The starting design was an 89-residue helical minibinder that lay with its first and fourth helices against its target, a DUF4332 domain-containing protein.

Target sequence: MNNKSLLKDLPKNFYQEEKILISNNIKTWDSLLSISDEEINHLIYGSLGSVRNLKRLKCIAYFICTLDIQLNEAALLMHSGLISNKAISRLTPQELVQKTGRFERILRTGRIPIIDLKKAHFLIEKAKKTLLDLPKSY

Starting binder: SKEFWKEVTETLVDEVVYILEFRKLPLSPENKEELKKLAQKEPKNEGEKALDEALEVVGKVLKDVMGEKEGIKVKNALKEIMKEKIEEQ

In silico complex, binder last:
Amino acid sequence: MNNKSLLKDLPKNFYQEEKILISNNIKTWDSLLSISDEEINHLIYGSLGSVRNLKRLKCIAYFICTLDIQLNEAALLMHSGLISNKAISRLTPQELVQKTGRFERILRTGRIPIIDLKKAHFLIEKAKKTLLDLPKSY
Amino acid sequence: SKEFWKEVTETLVDEVVYILEFRKLPLSPENKEELKKLAQKEPKNEGEKALDEALEVVGKVLKDVMGEKEGIKVKNALKEIMKEKIEEQ
């Protein structure tokens, strides 16, 4: 996936935030990642969007850009309780598969896991690499 | 703080919506309103009590939408997910 791909096809609960970002010429995941918390507060002020939702989209942008993954994979990580590369880096591949496949297992969908052991190993190694290469707060 | 537990409650509601979209299960207008009220409400308690109170509301919605057995399983999974998010912070 192209980490600079357009912000589109977001889940419906981000509709207001998508409109705000596009109208402010923030049209790619990496441009969203670059926005500070102060800029998020400014964009939301007086709007129908929420600071909370923009921060959640920034989390998704962080995963897309640093792990080179798709929107659905980044959203799954976030919704599985994994909100940073540090959290991912602490896991074994088996633990990551278990956490991200929890609802498919509970609901007995029979679907092939989005994140299997091979992918989990890759994501964990990439998360560890980003922590060594980046002096950032993430 | 009460602001933190409000954020936890809002996140829980978001996760419920995510799961229901995953299952393609519709929310009745009554259940939509109940989740909206929960997300907007100032929590009366803090800590695990606040989470458990929110989970009781969410649990009723989940049971109504997907049945008692599956609703309970999903509620328990959500509790574990929220605890993990809280510990990560």

All structures and binding effects described here were predicted by computer, and none was measured in a laboratory.

On binder helix 1, Glu7, Glu10, Asp14 and Glu15 formed salt bridges with a basic patch made by the target's Arg52 and Arg56. Hydrophobic side chains from both helices gathered around target Phe103, while binder Glu84, on helix 4, paired with target Lys99 and Arg102. Each step was made on, and compared with, the best design so far: the incumbent.

## Step 1: Position 10

Changing glutamate 10 to glutamine left the ranking about the same, and the starting design stayed. Glutamine still lay against target Arg52 but could not form a salt bridge, suggesting that this charge pair was dispensable.

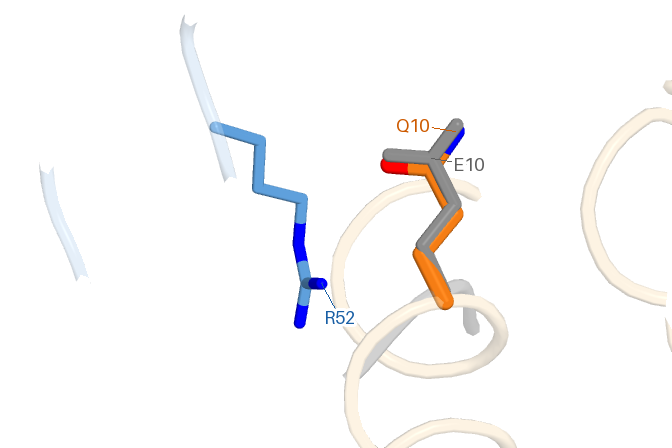
Glutamate 10 to glutamine beside target Arg52, with the old side chain gray, the new one orange and the target blue. Only one of the repeated predictions is pictured each time, with dashes for its possible hydrogen bonds; some don't hold up in repeat predictions, and the text doesn't count them.

## Step 2: Positions 11, 19, 81 and 89

Threonine 11 to glutamine, isoleucine 19 to tyrosine, isoleucine 81 to tyrosine and glutamine 89 to isoleucine together ranked worse and were dropped. The variant could not be placed reliably on the target. Both isoleucines had touched target Phe103, and binder Thr11 had hydrogen-bonded to target Arg52. Two tyrosines may have crowded the hydrophobic patch, but no replacement was tested alone.

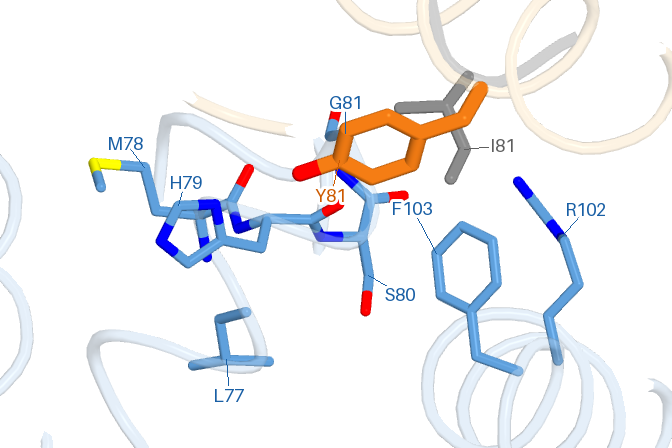
Isoleucine 81 to tyrosine, overlaid on the earlier pose near target Arg102 and Phe103.

## Step 3: Position 70

Glutamate 70 to phenylalanine made no appreciable difference to the ranking and was not kept. The helix 4 glutamate had only grazed target Leu107, and the ring merely brushed that residue and Ile106, probably burying too little surface to matter.

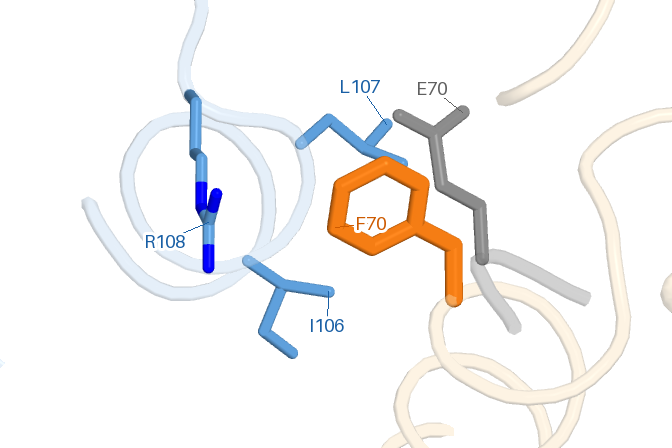
Glutamate 70 to phenylalanine near target Ile106, Leu107 and Arg108.

## Step 4: Position 14

Aspartate 14 to tyrosine was predicted to impair binding severely, so aspartate stayed. From helix 1, it had formed salt bridges with both Arg52 and Arg56 of the target, whereas the variant had no dependable pose. A small acid probably suited this pair of positive charges much better than a bulky, neutral ring.

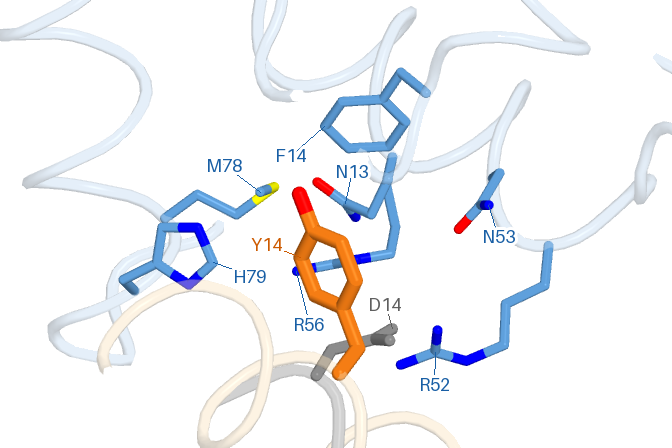
Aspartate 14 to tyrosine, overlaid on the earlier pose near target Arg52 and Arg56.

## Step 5: Position 89

With glutamine 89 changed to tryptophan, the design ranked about level, leaving the incumbent in place. Either side chain at the binder's tip made only glancing contact with target Ile83, so the extra bulk apparently found little use.

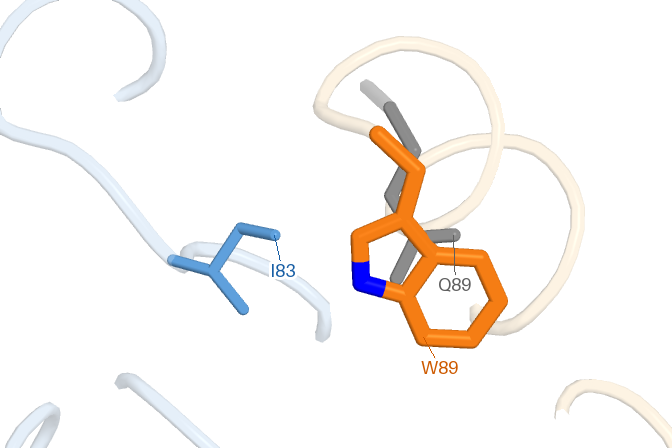
Glutamine 89 to tryptophan beside target Ile83.

## Step 6: Positions 10, 53, 74 and 83

Glutamate 10 to lysine, glutamate 53 to alanine, valine 74 to isoleucine and lysine 83 to glutamate together ranked much like the incumbent and were set aside. Binder Ile74 reached beyond target Phe103 to Ile106 and Leu107, while binder Lys10 touched target Arg52 without the former salt bridge. Positions 53 and 83 had no consistent target contact before or after. Gains and losses may have cancelled, or all may have been small.

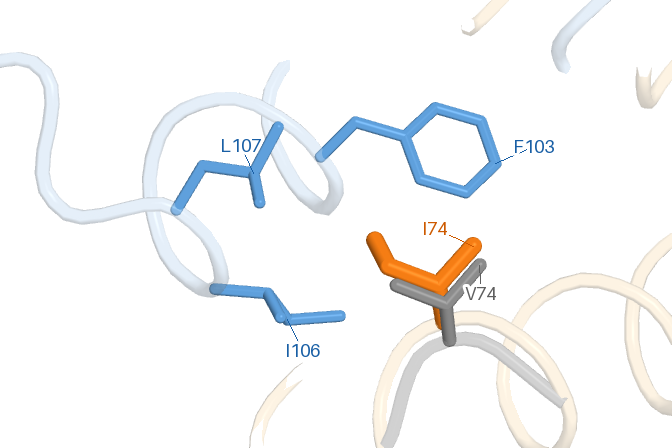
Valine 74 to isoleucine with target Phe103, Ile106 and Leu107.

## Step 7: Position 77

Alanine 77 to glycine ranked better and gave a new incumbent. The alanine, on helix 4, had rested against target Arg102 and Phe103. With glycine the binder shifted, and this position only skimmed target Ile106 and Leu107.

Binder Glu80 and Ile81 gained contact with target Ile106, and binder Glu84 settled against target Arg102. The losses included binder Glu15's salt bridge to target Arg56 and binder Leu78's contact with target Phe103. Glycine usually costs a helix some stability, but removing the methyl group may have allowed a better overall fit.

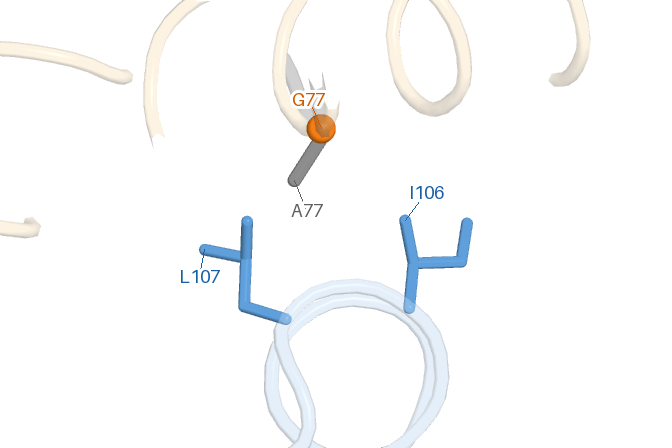
Alanine 77 to glycine near target Ile106 and Leu107, with the old binder overlaid on the new pose.

## Step 8: Position 10

Glutamate 10 to glycine was predicted to improve binding and was carried forward. The salt bridge to target Arg52 gave way to a faint contact. Elsewhere, binder Glu21 left target Pro11 and hydrogen-bonded to the backbone of target Asn13. Helix 1 may have settled differently, though the contacts did not clearly explain the gain.

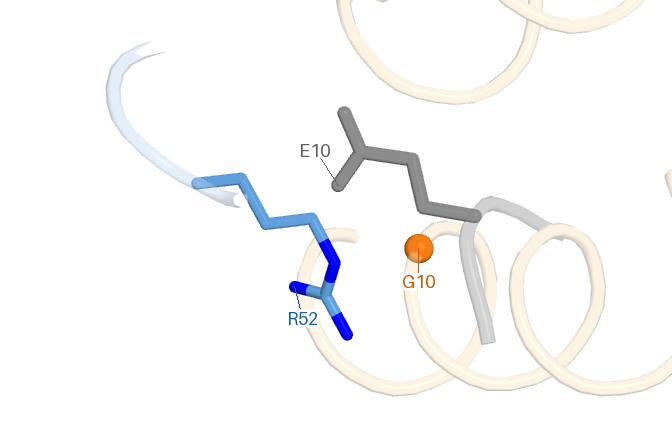
Glutamate 10 to glycine beside target Arg52.

## Step 9: Position 85

Lysine 85 to tyrosine ranked far worse and was rejected. The lysine had reached from helix 4 to hydrogen-bond with the backbone of target His79, lying against target Arg102 despite their like charges. No reliable pose emerged with tyrosine. With its neighbours arranged as they were, the rigid ring perhaps could not stand in for a slender, flexible chain.

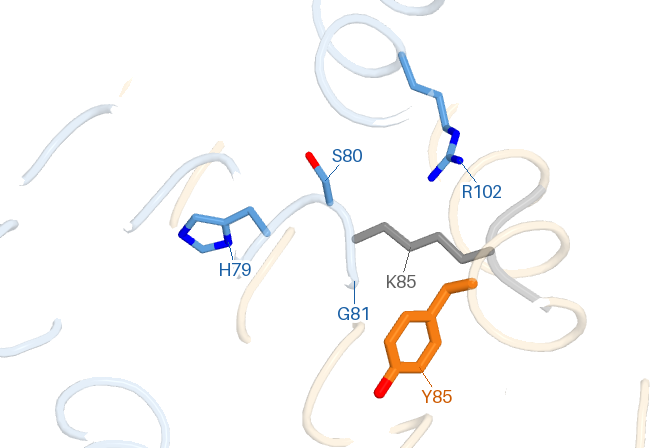
Lysine 85 to tyrosine among target His79, Ser80, Gly81 and Arg102.

## Step 10: Position 88

Predicted binding was sharply impaired by changing glutamate 88 to serine, and the incumbent held. Near the end of helix 4, the glutamate had paired with target Lys99 and Arg102. Short, uncharged serine could not supply those salt bridges, which this pose probably relied on, and the variant's placement was uncertain.

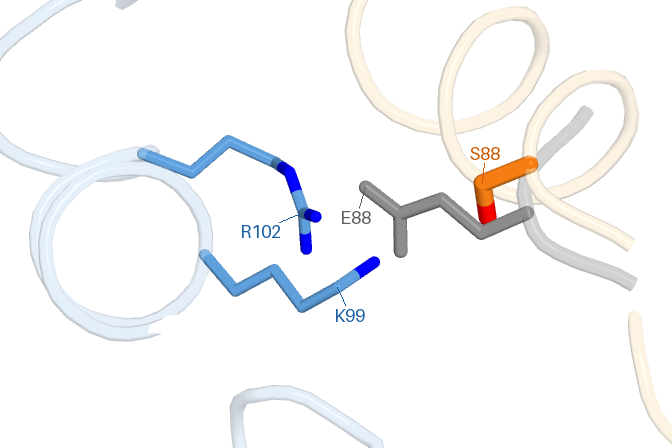
Glutamate 88 to serine, overlaid on the earlier pose beside target Lys99 and Arg102.

## Step 11: Position 80

Glutamate 80 to methionine ranked worse, so glutamate remained. Both side chains leaned on target Ile106. Methionine might have seemed the more natural partner for a hydrophobic residue, and the contacts left the decline unexplained.

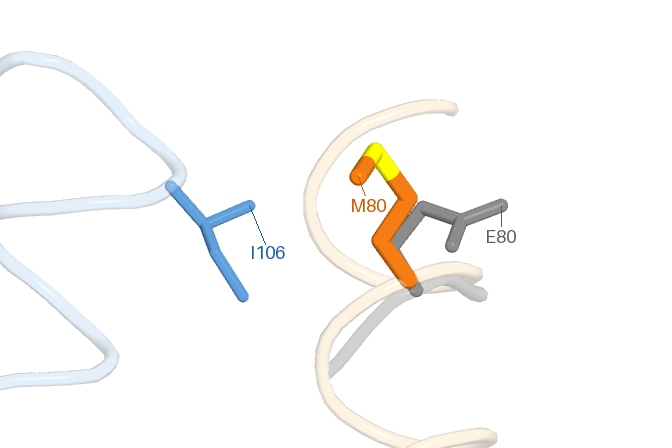
Glutamate 80 to methionine beside target Ile106.

## Step 12: Positions 7, 15, 19 and 84

A variant combining glutamate 7 to tryptophan, glutamate 15 to aspartate, isoleucine 19 to proline and glutamate 84 to aspartate ranked far worse and was discarded. It found no convincing pose. In the incumbent, Glu7 had paired with target Arg52, Glu15 had hydrogen-bonded to target His79, Ile19 had touched target Phe103 and Leu107, and Glu84 had bridged target Arg102 and Arg105. Proline within helix 1 was a plausible culprit, since it interrupts backbone hydrogen bonding, but its effect was not isolated.

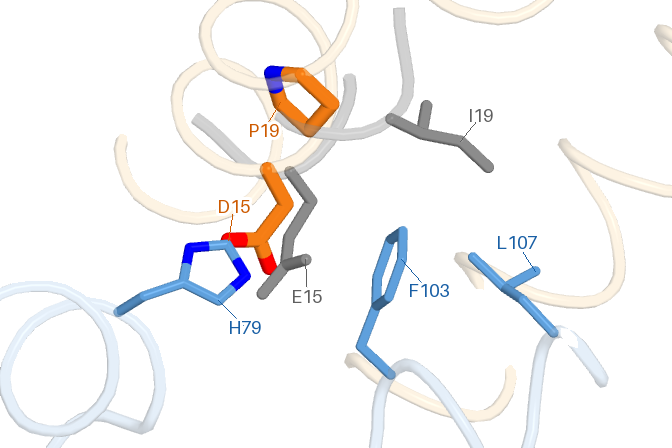
Glutamate 15 to aspartate and isoleucine 19 to proline, overlaid on the earlier pose near target His79, Phe103 and Leu107.

## Step 13: Positions 7, 74, 81 and 88

Together, glutamate 7 to tryptophan, valine 74 to phenylalanine, isoleucine 81 to valine and glutamate 88 to tyrosine were predicted to impair binding greatly. None was kept, and the complex could not be modelled with confidence. The set removed acids that had paired with target Arg52, Lys99 and Arg102, and shortened a side chain nestled against target Arg102, Ile106 and Leu107. Any of these losses, or the added aromatic bulk, could have contributed.

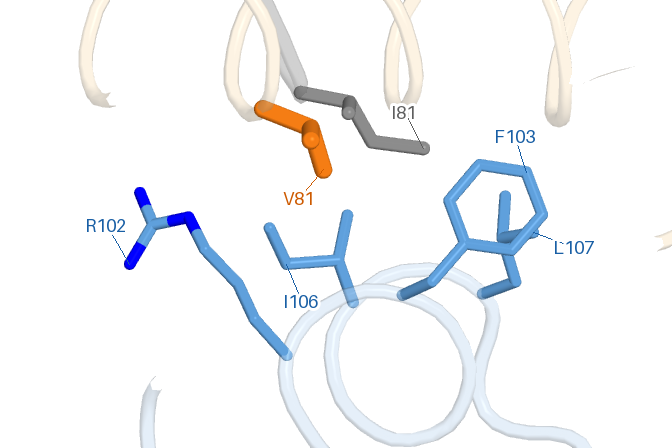
Isoleucine 81 to valine with target Arg102, Phe103, Ile106 and Leu107.

## Step 14: Positions 14, 19, 36 and 85

Aspartate 14 to proline, isoleucine 19 to valine, lysine 36 to arginine and lysine 85 to asparagine ranked far worse as a group, leaving the incumbent unchanged. There was no trustworthy pose to inspect. Proline removed the acid bridging target Arg52 and Arg56 and may have distorted helix 1, while the shorter residues at 19 and 85 may have fallen short of their partners. Binder Lys36, on helix 2, had scarcely reached target Leu48.

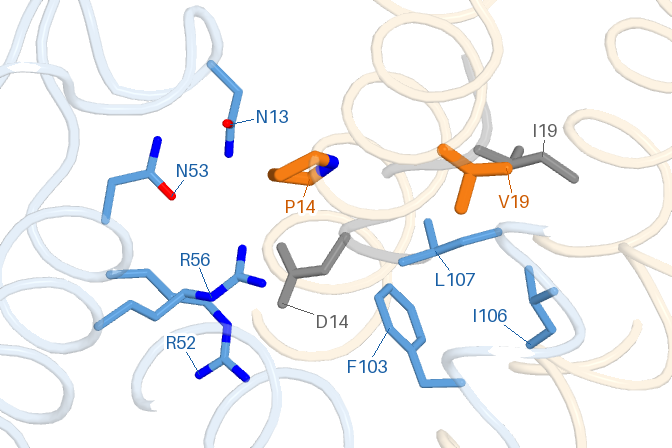
Aspartate 14 to proline and isoleucine 19 to valine near target Arg52, Arg56, Phe103 and Leu107.

## Step 15: Positions 17 and 18

Pairing valine 17 to asparagine with tyrosine 18 to glutamine produced a design that ranked better and became the incumbent. Binder Asn17 gave up valine's contact with target Asn13, while Gln18 kept tyrosine's contacts with target His79 and Phe103. Hydrogen bonds from binder Thr11 to target Arg52 and from binder Glu21 to target Asn13 also disappeared. These losses offered no clear reason for the gain, and neither replacement could be credited alone.

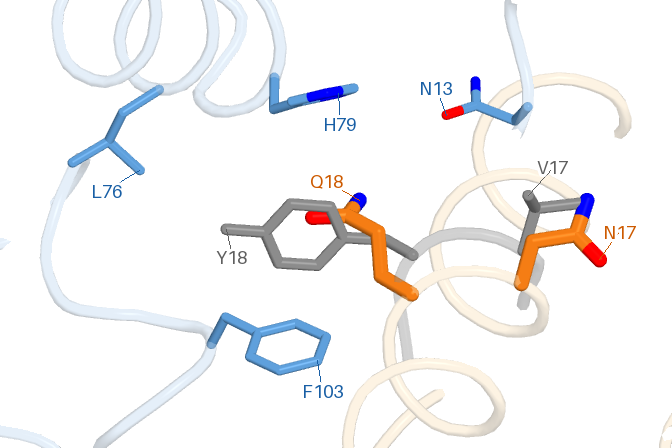
Tyrosine 18 to glutamine and valine 17 to asparagine near target Asn13, His79 and Phe103.

## Step 16: Positions 18, 84, 85 and 88

Glutamine 18 back to tyrosine, glutamate 84 to aspartate, lysine 85 to tyrosine and glutamate 88 to serine were jointly predicted to improve binding, and all were kept.

The binder shifted again. Its Asp84 took over the salt bridges to target Lys99 and Arg102 that Glu88 had made. Binder Tyr85 and Ser88 lay against Ile83 in a target loop. The backbone of Tyr85 hydrogen-bonded to that of target Gly81, while Ser88 bonded to the backbones of target Gly81 and Ile83 and, through its own backbone, to target Ser84. On helix 1, Tyr18 spanned target Asn13, His79, Phe103 and Leu107, and Glu15 regained its salt bridge to target Arg56.

Tyr85 and Ser88 had each ranked far worse as single replacements in an earlier incumbent. Their value therefore seemed to depend on the accompanying changes and the new pose.

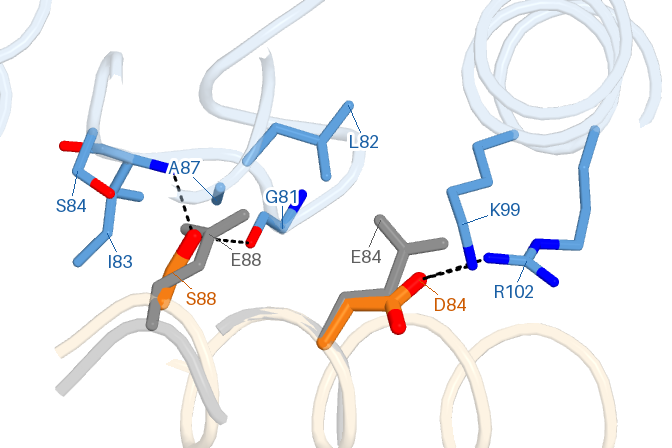
Glutamate 84 to aspartate and glutamate 88 to serine near target Gly81, Ile83, Lys99 and Arg102, with the old binder overlaid on the new pose.

## What the predictions favored

Step 16 gave the best design overall, which ranked far better than the start. It carried Gly10, Asn17, Gly77, Asp84, Tyr85 and Ser88, with Tyr18 restored.

Final binder: SKEFWKEVTGTLVDEVNYILEFRKLPLSPENKEELKKLAQKEPKNEGEKALDEALEVVGKVLKDVMGEKEGIKVKNGLKEIMKDYIESQ

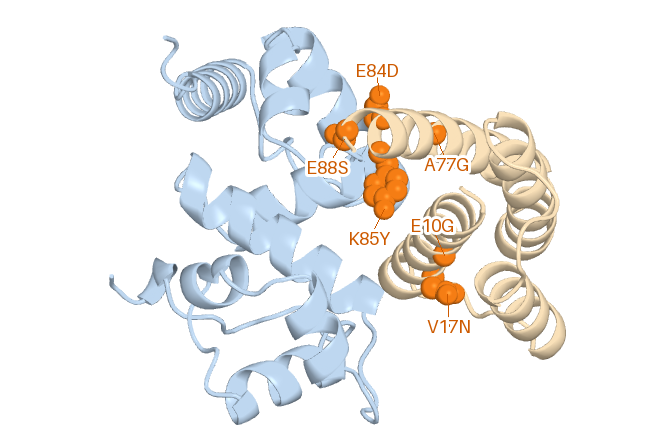
The final complex, with the target pale blue, the binder pale orange and side chains that differ from the start as orange spheres.

The predictions favored a hydrophobic centre flanked by well-placed acids. In the confidently modelled final interface, binder Tyr18, Ile19, Phe22, Val74 and Ile81 covered the target's Phe103, Ile106 and Leu107. Around them, binder Asp14 and Glu15 paired with target Arg52 and Arg56, Glu70 with target Arg108, and Asp84 with target Lys99 and Arg102. Glycine was preferred at binder positions 10 and 77. An aromatic residue at 85 and a small hydrogen-bonding one at 88 suited the target loop from Gly81 to Ser84, but only as part of a combined change.

The rankings argued against trading Asp14 for a bulky neutral residue, replacing Glu80 with methionine, or introducing Tyr85 or Ser88 alone. More tentatively, since these came in groups, they disfavored proline in helix 1 and resizing the isoleucines at 19 and 81. Large rings at positions 70 and 89, where they hardly reached the target, brought no predicted benefit.